A serine on a loop between a helix and a strand sits at the center of this site, with several of the antibody's heavy-chain residues gathered around it. The target is ribosomal protein L7Ae from Acidaminococcaceae, and the binder is an antibody Fv.

Target sequence: MSEKDVAGALGLAQKAGKISSGDLGVKDALSGGKAKLLVIAADASPNTVKELKFLAEKASVPVISCMKRTELGLCIGKAPRAAVAVMDNGFAGLIMKKWNM

Starting antibody: VH: QVQLQESGPGLVKPSETLSLTCTVSGYSISRRYFAGWIRQPPGKGLEWIGSINYNGIATYNPSLKTRVTISVDTSKNQFSLKLSSVTAADTAVYYCARKEYVGYDEERGRDELKEIWGQGTMVTVSS VL: QSALTQPPSASGSPGQSVTISCTGTSSKYGDWKEYSWYQQHPGKAPKLMIYEDSNRPSGVPDRFSGSKSGNTASLTVSGLQAEDEADYYCSSSKFHFNSVFGGGTKLTVL

A model of the two together, with the target as the first chain:
């Protein structure tokens, strides 16, 4: 698994305006059907993981765990982030290829 | 109400590609789902092959991923499996399955999960 | 992805309780594995009995219960009946995408 490749793809998606981040933004993207992939930081709190996993499951959105909060925020030019939502199917597919599951 | 049916050749020659289709029929309220393929060699246990969601985002069993492609065709209400370069070890019953959350159950205080399996189709790899 | 270990067999008399264990490797971070249990009668497709560690789908009797402690999931069948004789598989998944099955347990009703 290459976290650098995932981080690069997330950066491109952010530049294209296809990333939602922050607590309300991620939850709205999941509930409103805009999220195509959820990325949760490996060091996100158990409560955050439980809540976001439930929302993603309800929406049938795939979830991966990748990078620490600081790295996840940095790759999209933001403060530390527990999670980001990818709102474009093309970028979601690219990220999944890089993640090598 | 919703039903799944596997279809495809029951006999595949070694080194060729196993190709199966799962057709979803009946009434479904939700258009958001995960679907998957699972196999079971005769007399043995279950093995997950891979899964895909309604948007076409797939993941595969690492032991098979170099030989497996799963895809969806939403216009035909179908999803498919291709497994390349088969050997006798790929002889198994192949199942398709689909799961979705189907609304809030107020008495249970949670969303209801519905998971439906096909009846399975036997695929034999033999000359 | 870690193998799941189940006992190859289990047995009990009608009316008794039996517990089948399923042991995986420990989780080292906050993304939890979720365990499911499937019942399979000969010649039939598997049937989901427990999902998300302890939830029963609609139509599954409440004498089937699931639990998890550490890296071990358990299926308990109480009030054992003849029709409970079947193979039982545990499965673990991480975010619905990386499913692994245990080797199965043949439950015999004496």
């Amino acid at each position: 698994m290459s976290e650098k490749d995932v981080a690069g793809a997330l950066g491109l998606a952010q530049k294209a305006g296809k990333i939602s981040s922050g607590d309300l933004g991620v939850k709205d993207a999941l509930s409103g059907g805009k999220a195509k992939l959820l990325v949760i930081a490996a060091d996100a709190s158990p409560n955050t993981v439980k809540e976001l996993k439930f929302l993603a499951e309800k929406a049938s959105v795939p979830v991966i765990s990748c990078m620490k909060r600081t790295e996840l925020g940095l790759c999209i030019g933001k403060a530390p982030r527990a999670a980001v939502a990818v709102m474009d199917n093309g970028f979601a597919g690219l990220i999944m290829k890089k993640w090598n599951m | 109400q919703v039903q799944l049916q596997e279809s495809g050749p029951g006999l595949v020659k070694p080194s060729e590609t196993l190709s199966l289709t799962c057709t979803v029929s009946g009434y479904s309220i939700s258009r958001r789902y995960f679907a998957g393929w699972i196999r079971q060699p005769p007399g043995k246990g279950l093995e997950w092959i891979g899964s895909i969601n309604y948007n076409g985002i797939a993941t595969y069993n690492p032991s098979l991923k170099t030989r497996v492609t799963i895809s969806v065709d939403t216009s035909k209400n179908q999803f498919s499996l291709k497994l390349s370069s088969v050997t006798a070890a790929d002889t198994a019953v192949y199942y398709c399955a689909r799961k979705e959350y189907v609304g809030y159950d107020e008495e249970r205080g949670r969303d209801e999960l519905k998971e439906i399996w096909g009846q399975g189709t036997m695929v034999t790899v033999s000359s | 992805q870690s193998a799941l270990t189940q006992p190859p067999s289990a047995s009990g008399s009608p009316g008794q309780s039996v517990t089948i264990s399923c042991t995986g490797t420990s989780s080292k971070y906050g993304d939890w594995k979720e365990y499911s249990w499937y019942q399979q009668h000969p010649g039939k497709a598997p049937k989901l009995m427990i999902y998300e560690d302890s939830n029963r789908p609609s139509g599954v009797p409440d004498r089937f219960s699931g639990s998890k402690s550490g890296n071990t999931a358990s299926l308990t069948v109480s009030g054992l009946q003849a029709e409970d004789e079947a193979d039982y598989y545990c499965s673990s998944s991480k975010f619905h995408f990386n499913s692994v099955f245990g080797g199965g347990t043949k439950l015999t009703v004496l």

Nothing here is measured at the bench: the structures are predictions, and each effect is judged from a computed assessment of the interface. Heavy- and light-chain residues carry the prefixes H: and L:, and target residues have none. Numbering runs sequentially along each chain and follows no antibody scheme.

That serine is S60, which H:Y33, H:F34, H:N53 and H:Y54 all touch at the start. Nearby, H:I57 covers P62, A92 and M96, while CDR-H3 and the light chain meet the charged helix bearing K53, E57 and K58. Each design is compared with the working design, the best so far.

## Design 1: H:T59I + L:H96G

H:T59I + L:H96G is predicted to boost binding. In CDR-H2, the threonine has no steady contact, whereas isoleucine packs against M96, a natural partner for a nonpolar side chain. In CDR-L3, glycine gives up the histidine's hydrogen bond and packing with E57. The added hydrophobic contact may outweigh that loss, but neither mutation is tried alone. Both enter the working design.

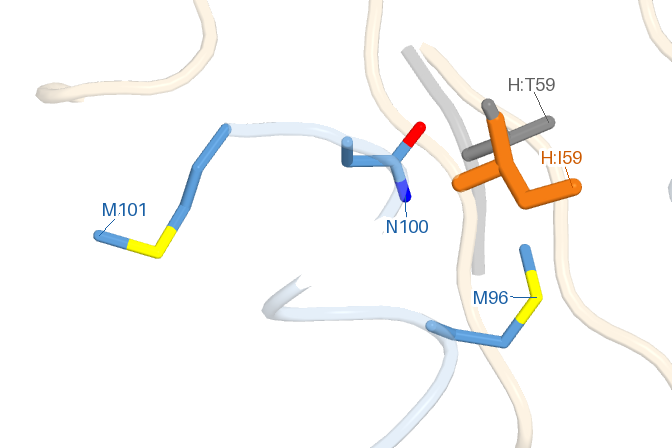
H:T59I near M96, N100 and M101, with the old side chain in gray, the new one in orange and target residues in blue. Here and below, any dashes link polar atoms that lie close in one sampled model; the text counts only contacts that most of the models share.

## Design 2: H:F34Y + L:F95R

H:F34Y + L:F95R is predicted to diminish binding sharply. H:F34, in CDR-H1, lies on S60, V61 and P62, and L:F95, in CDR-L3, covers V49, K53, V63 and S65. The variant yields no reliable bound structure, so its contacts are unknown. A charge among valines and beside a lysine could be costly, as could a hydroxyl pressed against the loop. The working design stands.

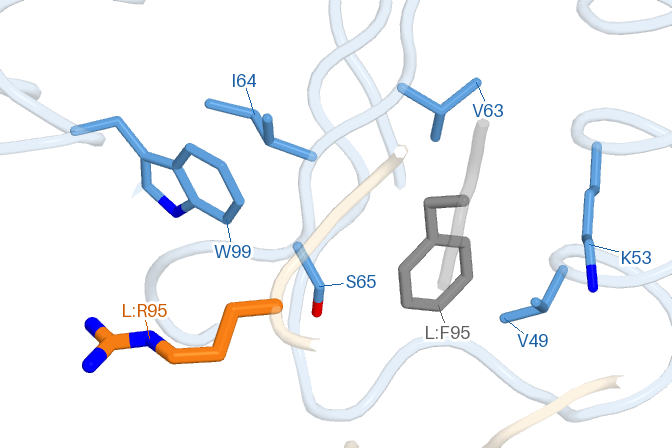
L:F95R, laid onto the earlier design's pose, with V49, K53, V63, I64, S65 and W99.

## Design 3: H:D111T

The model predicts that H:D111T boosts binding. The CDR-H3 aspartate packs on K58 and forms a salt bridge with it, while threonine only grazes F54. H:Y101 also loses its hydrogen bond to E57 and its packing on K58. In exchange, H:I59 reaches N100 and L:E52 forms a salt bridge with K53.

Removing an acid near the target's E57 may let the interface settle more comfortably, a reminder that a salt bridge is not always worth keeping. The mutation is carried forward.

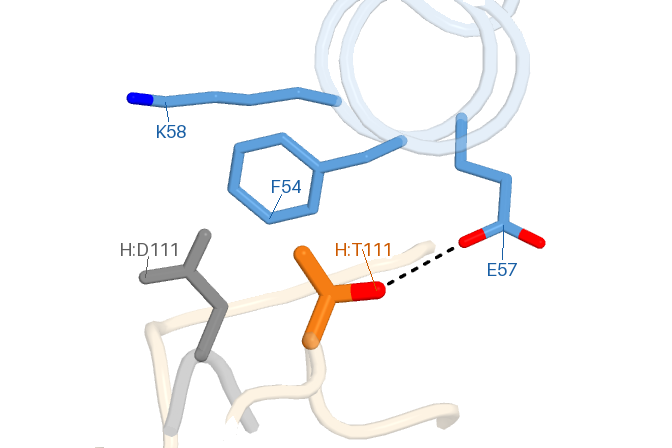
H:D111T with F54, E57 and K58.

## Design 4: H:Y33L + L:F97Q

With H:Y33L + L:F97Q, predicted binding is greatly diminished. The backbone of H:Y33 hydrogen-bonds to S60, which leucine hardly reaches. L:F97 rests on P62 and M96; glutamine keeps P62 and bonds to the V63 backbone, but leaves M96.

Despite some new contacts elsewhere, H:F34 slips off V61, H:I59 leaves N100, and H:N55 loses its hydrogen bond to N89. Two aromatic rings go at once, and either may be needed to seat the antibody. Neither mutation is kept.

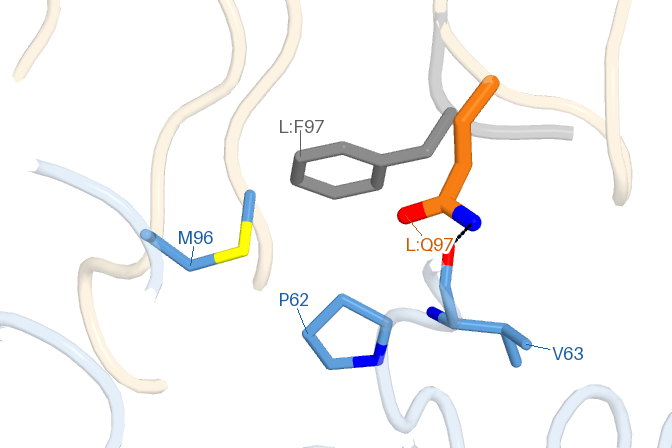
L:F97Q with P62, V63 and M96.

## Design 5: H:F34Y + L:D31W

A steep drop in binding is predicted for H:F34Y + L:D31W. The tyrosine stays on S60 and hydrogen-bonds to the V61 backbone, but loses the phenylalanine's packing on V61 and P62. H:Y33 loses its bond to S60 as well. In CDR-L1, tryptophan adds packing on P46 and V49 where aspartate has no lasting contact.

H:F34Y is common to this design and design 2, which suggests that the hydroxyl fits poorly, although it never appears alone. The pair is discarded.

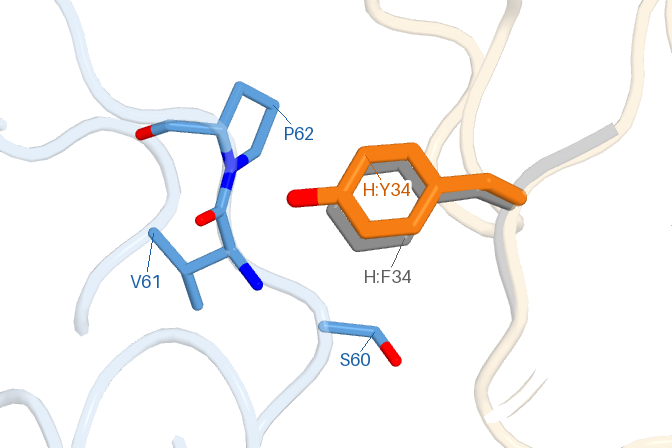
H:F34Y with S60, V61 and P62.

## Design 6: L:K94P + L:G96S

L:K94P + L:G96S leaves predicted binding about the same. The lysine only brushes V63, and the proline only brushes K53. Serine comes just within reach of E57 and V63, where glycine has no steady contact. These CDR-L3 positions seem to contribute little directly, and the working design is unchanged.

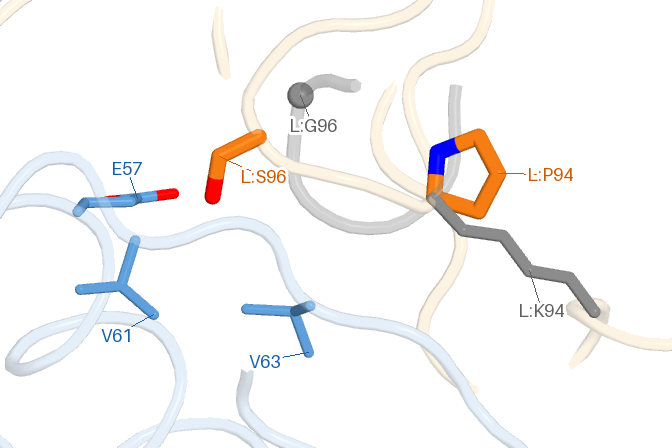
L:G96S + L:K94P with E57, V61 and V63.

## Design 7: H:G109R

H:G109R is predicted to make little difference to binding. The CDR-H3 glycine makes no steady contact, whereas arginine packs on K50 and F54 and forms a salt bridge with E51. H:Y104 and H:E106 also engage the helix, the latter pairing with K58, but H:Y33 loses its bond to S60. Exposed charge pairs must compete with water, which may explain why the added contacts bring no net gain. The glycine stays.

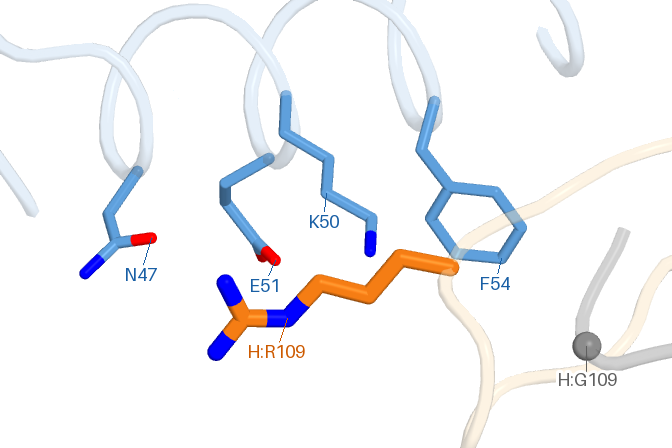
H:G109R, with the old binder laid onto the new pose, beside N47, K50, E51 and F54.

## Design 8: H:Y33R

On its own, H:Y33R is predicted to diminish binding severely. The model cannot place this variant on the target with confidence. The tyrosine's hydrogen bond to S60 comes from its backbone, which arginine could also supply, so that contact does not explain the result. The ring may help hold CDR-H1 in shape, an idea that also fits the leucine in design 4. The tyrosine is retained.

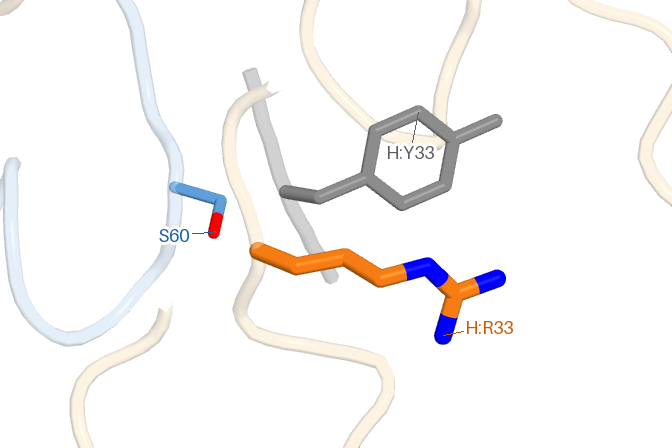
H:Y33R with S60.

## Design 9: H:R32F

Binding is expected to be much diminished by H:R32F. The CDR-H1 arginine packs against A59, and with phenylalanine no dependable pose emerges. One small contact hardly accounts for so large an effect, though a rigid ring may not fit where a flexible, charged side chain can bend toward water. The arginine remains.

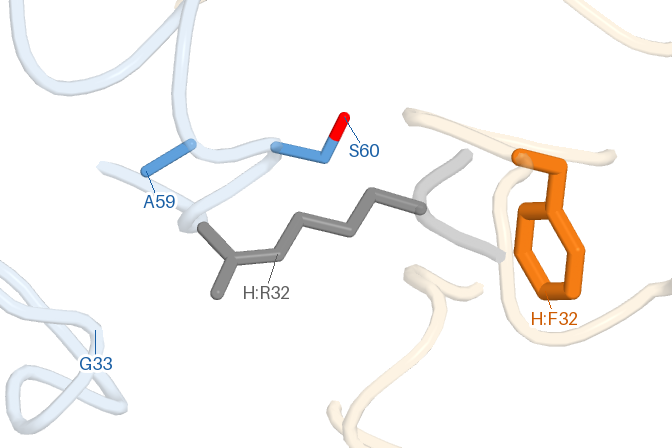
H:R32F, laid onto the earlier design's pose, with G33, A59 and S60.

## Design 10: H:Y101R

H:Y101R is predicted to diminish binding. The CDR-H3 tyrosine packs on E57, while arginine forms a salt bridge with it and packs on K58. Elsewhere H:K65 gains a hydrogen bond to the M101 backbone, but H:I59 leaves N100, L:F95 leaves V49, and the salt bridge between L:E52 and K53 breaks. Matching a charge locally appears to cost a better fit across the site, and the mutation is dropped.

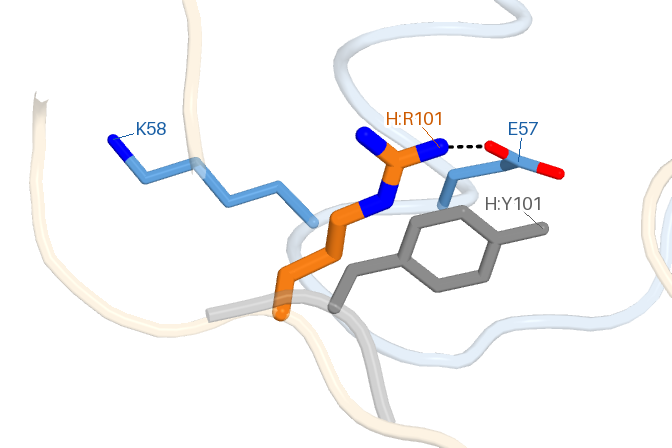
H:Y101R with E57 and K58.

## Design 11: H:F34Q + H:N55V

For H:F34Q + H:N55V, the model predicts heavily diminished binding. The mutations remove the ring covering S60, V61 and P62 and alter the CDR-H2 residue whose backbone bonds to N89. No trustworthy complex is found. Glutamine is a polar substitute for a packing ring, and valine restricts the backbone more than asparagine does, so either could be responsible. The working design keeps both original residues.

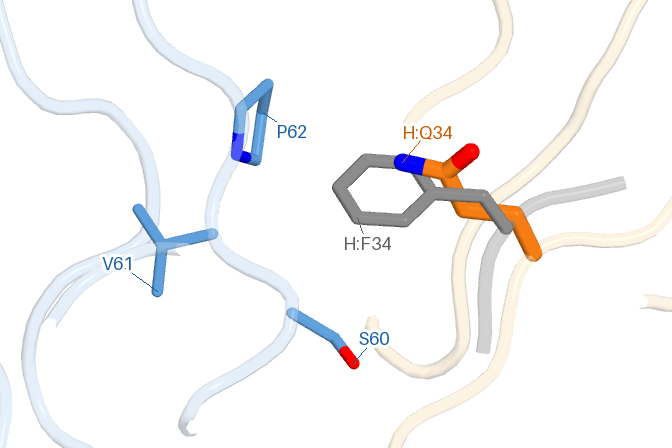
H:F34Q with S60, V61 and P62.

## Design 12: L:Y29K

Predicted binding holds roughly steady with L:Y29K. The CDR-L1 tyrosine hydrogen-bonds to E3 and packs on A42, and lysine maintains neither contact. These interactions at the rim therefore seem dispensable. With no gain, the mutation is not adopted.

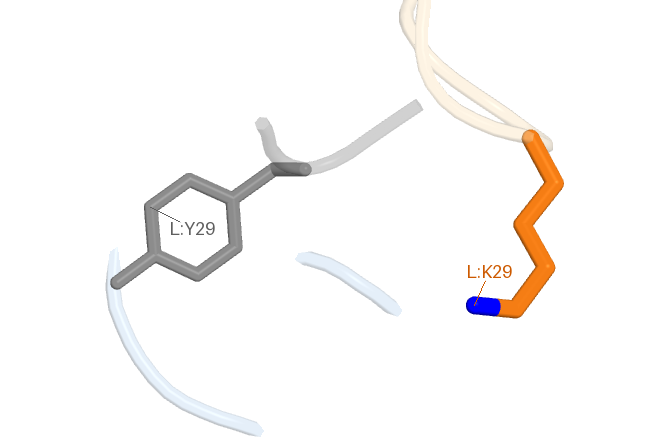
L:Y29K, with the old binder laid onto the new pose and no target residue close enough to be drawn.

## Design 13: H:I57M + H:R110Y

H:I57M + H:R110Y is predicted to diminish binding by a wide margin. Methionine keeps the isoleucine's contacts with P62, A92 and M96 and extends to N89, while H:N55 loses its backbone bond to N89. Neither arginine nor tyrosine at H:110 holds a contact with the target.

The longer, more flexible methionine may unsettle CDR-H2, or the tyrosine may reshape CDR-H3; the contacts cannot decide between these explanations. Both mutations are set aside.

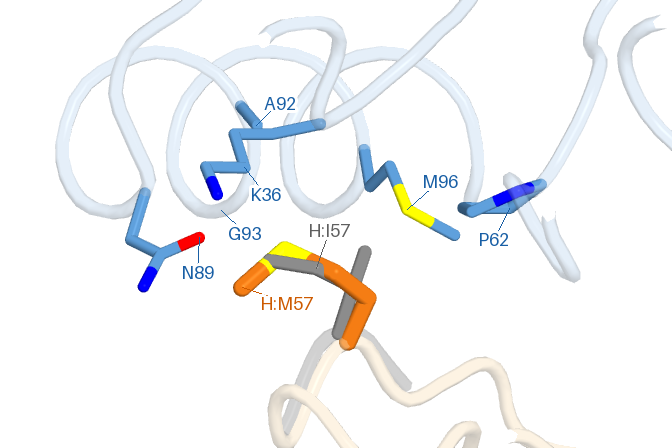
H:I57M with K36, P62, N89, A92, G93 and M96.

## Design 14: H:Y60F

The model expects H:Y60F to leave binding essentially unchanged. This CDR-H2 position hydrogen-bonds to N100 through its backbone, and phenylalanine preserves that bond. The hydroxyl seems unimportant here, and a new contact between L:W32 and S65 brings no evident benefit. The working design keeps its tyrosine.

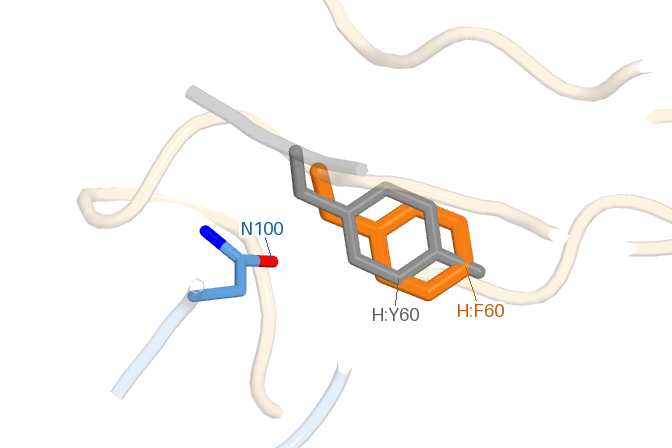
H:Y60F with N100.

## Design 15: L:Y29I + L:K94L

A boost in binding is predicted for L:Y29I + L:K94L. Isoleucine keeps the tyrosine's packing on A42 without its hydrogen bond to E3. Leucine has no steady contact, where lysine just grazes V63. No new contact at either position explains the gain, which may come from how CDR-L1 and CDR-L3 are shaped, and it cannot be assigned to one mutation. Both join the working design.

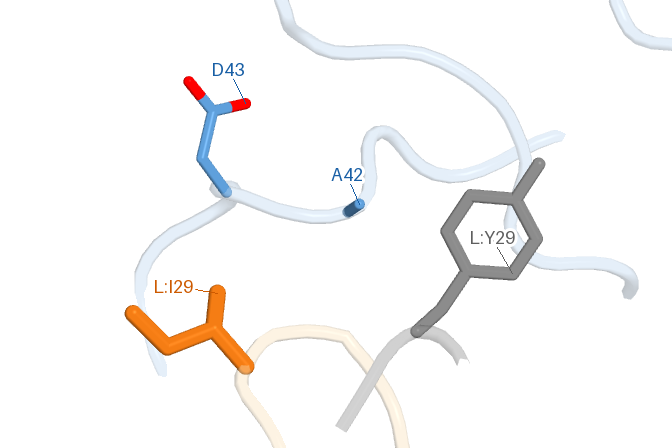
L:Y29I, with the old binder laid onto the new pose, beside A42 and D43.

## The resulting antibody

Design 15 is the best overall, carrying H:T59I + H:D111T + L:Y29I + L:K94L + L:H96G. It is predicted to bind far better than the starting antibody, with a confidently modelled interface. In this complex, H:T111 packs on F54 and hydrogen-bonds to E57, and L:G30 makes a backbone-to-backbone bond with A42.

Final antibody: VH: QVQLQESGPGLVKPSETLSLTCTVSGYSISRRYFAGWIRQPPGKGLEWIGSINYNGIAIYNPSLKTRVTISVDTSKNQFSLKLSSVTAADTAVYYCARKEYVGYDEERGRTELKEIWGQGTMVTVSS VL: QSALTQPPSASGSPGQSVTISCTGTSSKIGDWKEYSWYQQHPGKAPKLMIYEDSNRPSGVPDRFSGSKSGNTASLTVSGLQAEDEADYYCSSSLFGFNSVFGGGTKLTVL

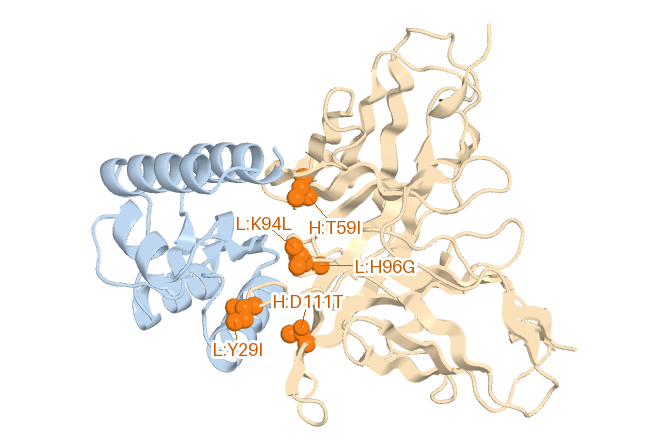
The whole final complex, with the target in pale blue, the binder in pale orange and side chains that differ from the start as orange spheres.

## What the predictions favor

The predictions favor a close fit around A59 to P62, with arginine at H:32, tyrosine at H:33 and phenylalanine at H:34, supported by hydrogen bonds from H:N53 and H:Y54 to the target's backbone. The adjoining nonpolar surface appears to suit isoleucines at H:57 and H:59 on M96, and phenylalanines at L:95 and L:97 on V49, V63, P62 and M96. Much of this evidence comes from paired mutations, so individual roles remain inferred.

Along the charged helix, the model prefers neutral tyrosine at H:101 and threonine at H:111 beside E57, while L:E34 and L:E52 pair with K53. There is more freedom at L:29, L:94 and L:96, where the best design has two aliphatic side chains and a glycine. The predictions argue against disturbing CDR-H1, making the packing phenylalanines more polar, or adding an arginine merely to gain a salt bridge.